# Designing a minibinder against a pyridoxamine 5'-phosphate oxidase N-terminal domain-containing protein

The target was a pyridoxamine 5'-phosphate oxidase N-terminal domain-containing protein from an Actinomycetes bacterium.

Target sequence: MVNKITNKMQNFINEQKNLAFVATHDEDGKNNVAPKSLLSIGEDRIMFGDLYMDQSAENLLANEHLTIAVIDSDRCTGYQFKGKAKIITKGQVFNTAKKRFEEIGFPEPIHAVELKVEEIFFFEQGPEEMIEAA

Starting binder: SRRLRRIKRGFYQFMEYARMLAMRLSDEGAKEFTKVTRKAGKKFAKAMAKGDEEKARKVFREYQRKYMKIMKKYRKKERKKKKRKRR

This is the structural model for those sequences.
Amino acid sequence: MVNKITNKMQNFINEQKNLAFVATHDEDGKNNVAPKSLLSIGEDRIMFGDLYMDQSAENLLANEHLTIAVIDSDRCTGYQFKGKAKIITKGQVFNTAKKRFEEIGFPEPIHAVELKVEEIFFFEQGPEEMIEAA
Amino acid sequence: SRRLRRIKRGFYQFMEYARMLAMRLSDEGAKEFTKVTRKAGKKFAKAMAKGDEEKARKVFREYQRKYMKIMKKYRKKERKKKKRKRR
Repeated sequence: MVNKITNKMQNFINEQKNLAFVATHDEDGKNNVAPKSLLSIGEDRIMFGDLYMDQSAENLLANEHLTIAVIDSDRCTGYQFKGKAKIITKGQVFNTAKKRFEEIGFPEPIHAVELKVEEIFFFEQGPEEMIEAA
Repeated sequence: SRRLRRIKRGFYQFMEYARMLAMRLSDEGAKEFTKVTRKAGKKFAKAMAKGDEEKARKVFREYQRKYMKIMKKYRKKERKKKKRKRR
């Protein structure tokens, strides 16, 4: 099991040409999936900003578990990152989210979300590894 | 209101999704999309602050139209590029 974000994975995420979706659930287990613009910020952290208090953010207030799927549909490669998330309203992570959103033309984010990665599943390495990790 | 919440969700999800696709364009195309996004986001935020559903929908439709124009423009440039490579 790989529990660190390698340089290859960081480049893949930060390339910004991938499709990225985050999965959360509420207290009753009702799922939500939403598109988010990701940034890898180290060996075990992935972040994104929220444009408003959406269902994903509301779910995280009650349930910290988060899964992120990042897919390159052109190359049929990708990763799932699973772990625990925090909503961040100040400091360096939030300032990074603000700067990122300004660069891409988005309104100022209301907060950042920082995922501490606990598990990584990928299909670049082959089907057997994906099956065992799932 | 329920309608305003649905419009807000649609607009911001479209913004995120459209960005993912627009970043696959050339740097020029991505920059053009960024300018359109910035202007649309400001107009939308104003409409939402006033609770103006009609204005919010109009801004959303205009943003979608401009996005489609940008995608069409830069796909055309990509087709011309591929044609030259085949010669």

All structures, and all verdicts on whether a mutation helped, hurt or left binding alone, were computed rather than measured.

## R24K and T34A

In the binder's first helix, Arg24 hydrogen-bonded to the target's Ser73 and Lys17 backbone and formed a salt bridge with Asp74. Thr34, in the second helix, rested against target Ile104.

Together, the mutations left predicted binding about the same, and the starting design remained the baseline. Lys24 kept only the salt bridge, while Ala34 still touched Ile104. Retaining the positive charge may have been enough.

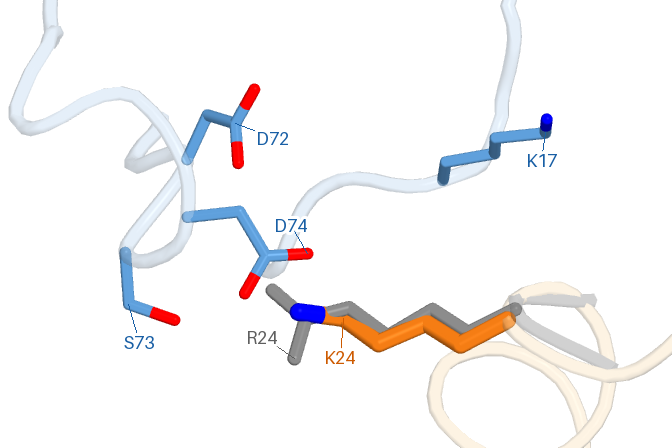
R24K near target Lys17, Asp72, Ser73 and Asp74, with the old side chain gray, the new one orange and target residues blue. Here and below, any dashes link polar atoms that lie close in one sampled model; the text follows the consensus of the predictions, so the two can differ.

## R24Y

This variant put an aromatic ring in place of the arginine that paired with target Asp74. It was predicted to bind more weakly and was dropped. Tyr24 found no stable partner, probably because a neutral ring suited this acidic patch poorly.

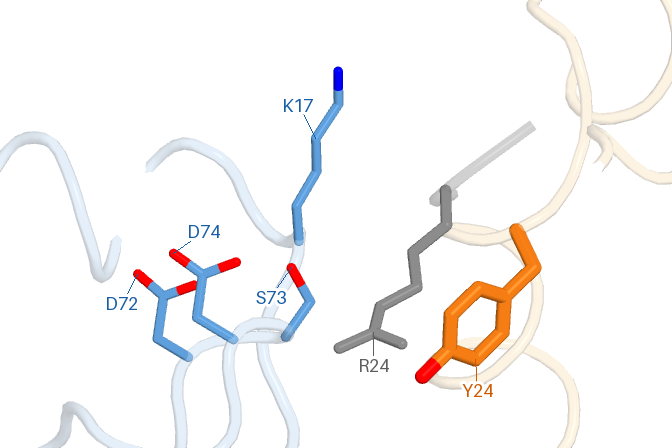
R24Y beside target Lys17, Asp72, Ser73 and Asp74.

## L21K and R38E

Binder Leu21 only grazed target Leu19. Arg38, in the second helix, formed a salt bridge and a hydrogen bond with target Glu102 and lay against Gly105.

The pair was predicted to impair binding severely and was rejected. Lys21 made no lasting contact, and Glu38 held Gly105 but lost Glu102. Charge repulsion from Glu102 was a plausible cause, though the lysine could also have contributed.

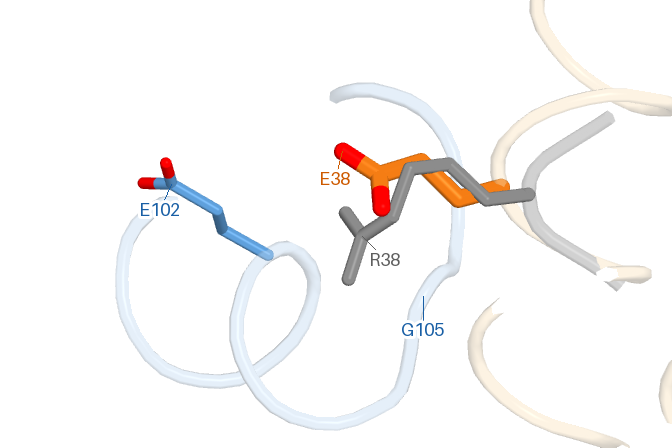
R38E with target Glu102 and Gly105.

## Y17L and T34A

Tyr17, in the binder's first helix, had no consistent contact with the target, while Thr34 touched target Ile104.

This variant outperformed the baseline in silico, and both mutations were carried forward. Leu17 settled against target Phe21 and Pro35, and Ala34 kept Ile104. The added hydrophobic packing offered a likely explanation, although neither mutation was tested alone.

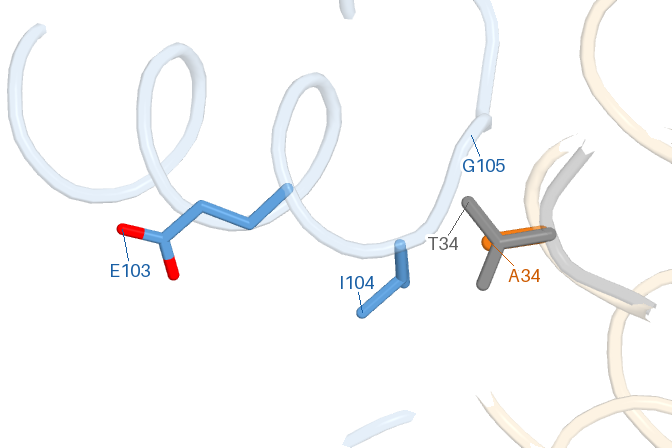
T34A next to target Glu103, Ile104 and Gly105.

## E16Y and R24K

Binder Glu16 nestled among the target's Pro35, Lys36, Leu51 and Phe106, hydrogen-bonding to both the side chain and backbone of Ser37. Arg24 engaged target Lys17 and Asp74.

The prediction was for much weaker binding, so the baseline stood. Tyr16 reached target Phe101 and the Gly49 backbone but lost both bonds to Ser37, while Lys24 kept the salt bridge. Since R24K had been tolerated in another pairing, suspicion fell mainly on the bulky tyrosine.

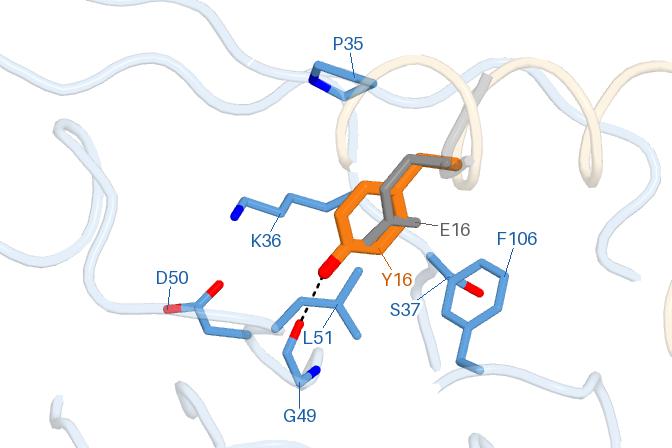
E16Y among target Pro35, Lys36, Ser37, Gly49, Leu51 and Phe106.

## M23A and R87N

Met23, late in the binder's first helix, leaned on target Gln16. Arg87, at the binder's C-terminus, had no regular partner on the target.

These mutations were predicted to strengthen binding, and both entered the baseline. Ala23 merely brushed target Gln16 and Lys17, Asn87 stayed unengaged, and binder Arg19 and Arg24 each lost a hydrogen bond. The contacts did not explain the gain.

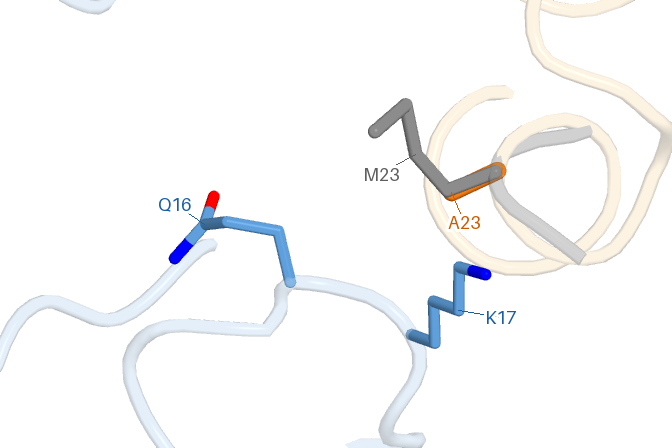
M23A beside target Gln16 and Lys17.

## Y12P and R19L

In the binder's first helix, Tyr12 covered target Leu51 and Tyr52. Arg19 hydrogen-bonded to target Ser37 and lay along Ile104 and Phe106.

The variant underperformed badly in silico and was discarded. Pro12 retained only Tyr52, and Leu19 only Phe106. Proline lacks the backbone NH that a helix needs and may have distorted this one, but its effect could not be separated from the leucine's.

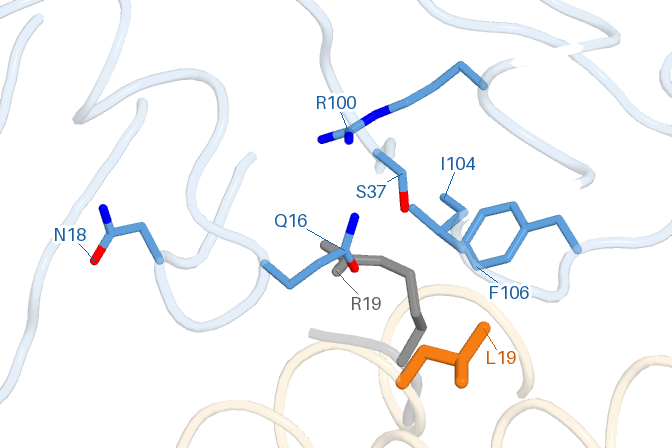
R19L near target Ser37, Ile104 and Phe106.

## M20F

Met20, in the binder's first helix, fitted against target Leu19, Pro35 and Lys36. Phenylalanine there made little difference to predicted binding and was not adopted.

The ring kept Leu19 but otherwise shifted to target Gln16 and Lys17. New contacts by its neighbors may have offset the salt bridges that binder Arg24 and Arg38 lost.

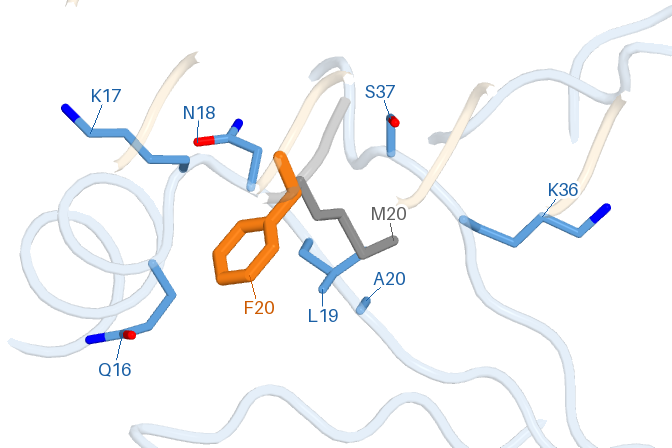
M20F among target Gln16, Lys17, Leu19 and Lys36.

## R19H

This mutation shortened binder Arg19, which touched target Ser37, Ile104 and Phe106. The variant performed on a par with the baseline in silico and did not replace it.

His19 gave up the Ser37 hydrogen bond but kept both hydrophobic partners. Leucine had lost Ile104 as well, suggesting that packing here mattered more than charge.

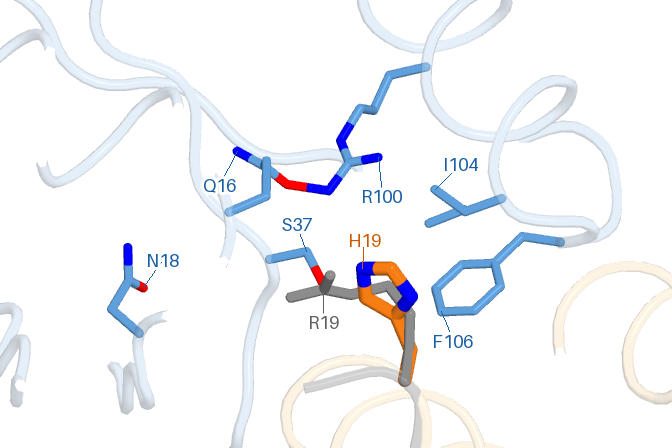
R19H with target Ser37, Ile104 and Phe106.

## R9N and E16I

Arg9, early in the binder's first helix, lightly touched target Tyr52, while Glu16 made its two hydrogen bonds to target Ser37.

The combination was predicted to weaken binding and was set aside. Asn9 gained a hydrogen bond to Tyr52. Ile16 preserved the glutamate's packing but could not bond to Ser37, which probably outweighed that gain.

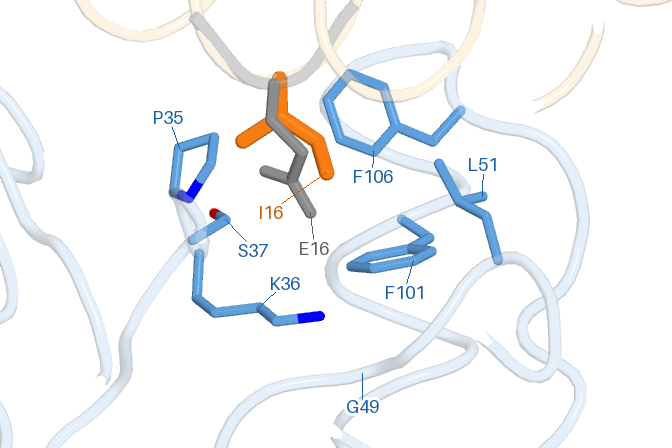
E16I surrounded by target Pro35, Lys36, Ser37, Leu51 and Phe106.

## R24Y with Leu17, Ala23, Ala34 and Asn87 present

In the current baseline, binder Arg24 contacted target Lys17 and Ser73 and paired with Asp74. With tyrosine in its place, the design was predicted to bind far more weakly and was rejected.

Tyr24 managed a hydrogen bond to Ser73 but nothing else. Compared with the tolerated lysine, this again suggested a preference for a flexible, positive side chain.

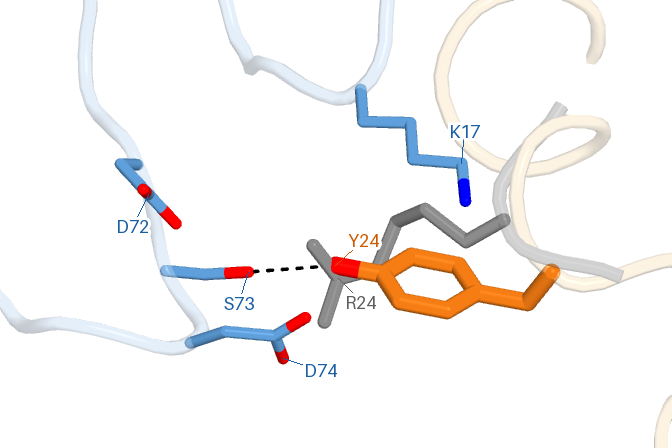
R24Y facing target Lys17, Asp72, Ser73 and Asp74.

## K8R and M20F

Lys8, early in the binder's first helix, rested on target Tyr52, and Met20 touched target Leu19, Pro35 and Lys36.

Predicted binding was essentially unchanged, so neither mutation was kept. Arg8 still lay on Tyr52, and Phe20 again traded Pro35 and Lys36 for Gln16 and Lys17. Both swaps apparently offered comparable packing.

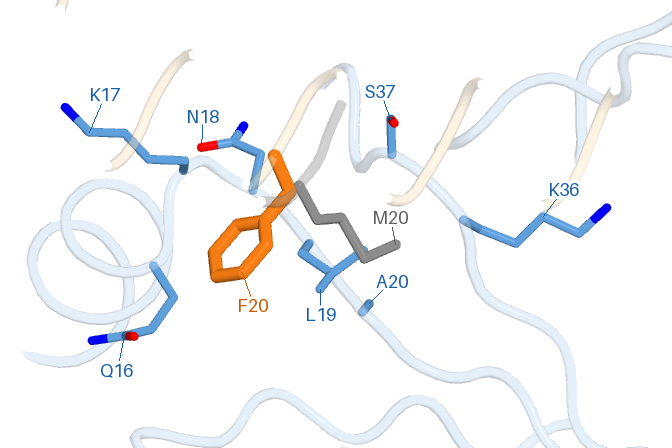
M20F near target Gln16, Lys17, Leu19 and Lys36.

## Q13D

Gln13, in the binder's first helix, sat against target Pro35. Aspartate was predicted to improve binding, and this variant became the baseline.

Asp13 touched the same proline. Farther along the helix, Arg24 lost target Ser73 but gained a salt bridge with Asp72 and a hydrogen bond to the Lys17 backbone. The benefit may therefore have been indirect.

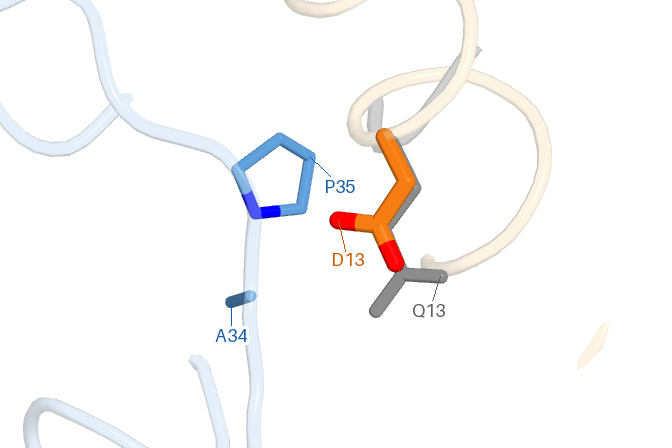
Q13D beside target Ala34 and Pro35.

## L17Q

Binder Leu17 covered target Phe21 and Pro35. The glutamine variant underperformed in silico, so leucine stayed.

Gln17 only skimmed those two residues. A polar amide was probably a poor match for their nonpolar rings, supporting the idea that leucine's packing mattered.

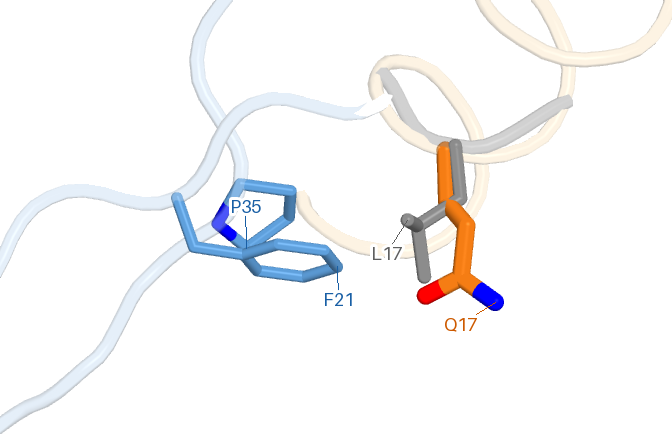
L17Q opposite target Phe21 and Pro35.

## T37V

Thr37, in the binder's second helix, lay against target Gly105 and Phe106. Valine, similar in shape but lacking the hydroxyl, was predicted to impair binding and was not retained. It touched the same two residues, so the contacts left the loss unexplained.

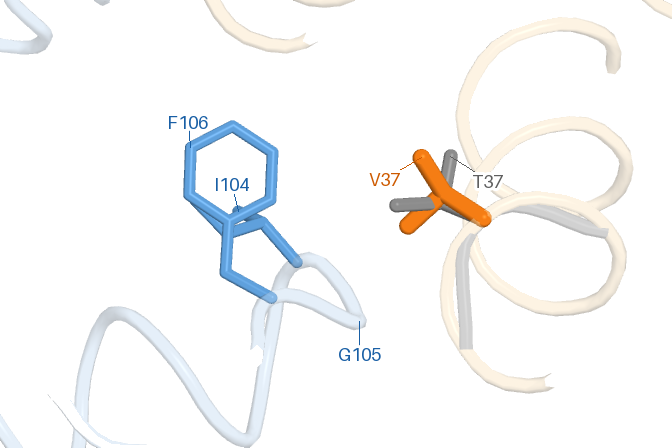
T37V near target Ile104, Gly105 and Phe106.

## E16D

This mutation removed one methylene from binder Glu16, which bonded to target Ser37 and touched Pro35, Lys36, Leu51 and Phe106. The variant was predicted to bind more weakly, and the baseline held.

Asp16 kept both hydrogen bonds but no longer reached Leu51. Binder Leu17 also lost target Phe21, and binder Asp13 came near the like-charged target Asp54. The site seemed to need glutamate's length as well as its carboxylate.

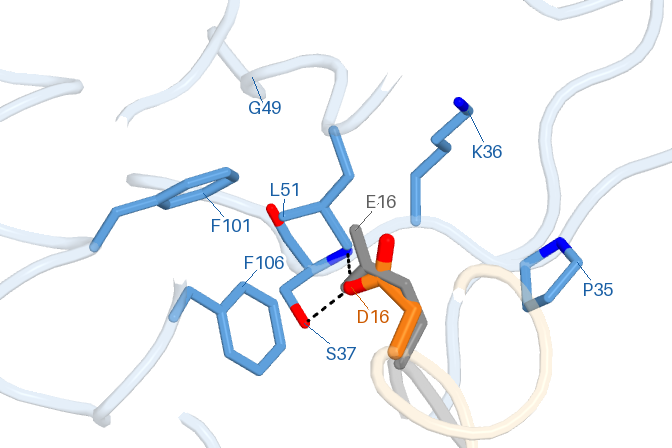
E16D among target Pro35, Lys36, Ser37, Leu51 and Phe106.

## The final design and what the target favored

The best design carried Q13D, Y17L, M23A, T34A and R87N. It was predicted to bind much more tightly than the starting design, with a confidently modelled interface.

Final binder: SRRLRRIKRGFYDFMELARMLAARLSDEGAKEFAKVTRKAGKKFAKAMAKGDEEKARKVFREYQRKYMKIMKKYRKKERKKKKRKRN

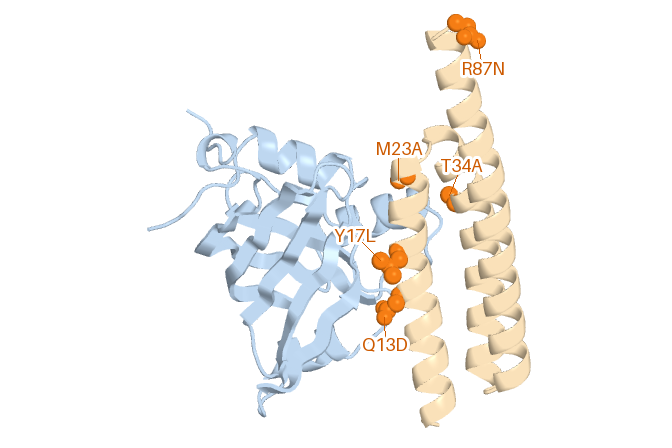
The final complex, with the target pale blue, the binder pale orange and the mutated side chains as orange spheres.

The predictions favored an interface carried mainly by the binder's first helix. Glutamate at position 16 bonded to target Ser37 while reaching Leu51, leucine at 17 covered target Phe21 and Pro35, and a positive side chain at 24 faced target Asp72 and Asp74. Aspartate was preferred to glutamine at 13. Position 19 accepted arginine or histidine against target Ile104 and Phe106, and position 20 accepted methionine or phenylalanine against target Leu19. In the second helix, threonine was preferred to valine at 37.

The predictions argued against shortening Glu16, a polar amide at 17 and tyrosine at 24. With less certainty, because these came in paired mutations, they also disfavored tyrosine or isoleucine at 16, proline at 12, leucine at 19, lysine at 21 and a negative charge at 38 near target Glu102.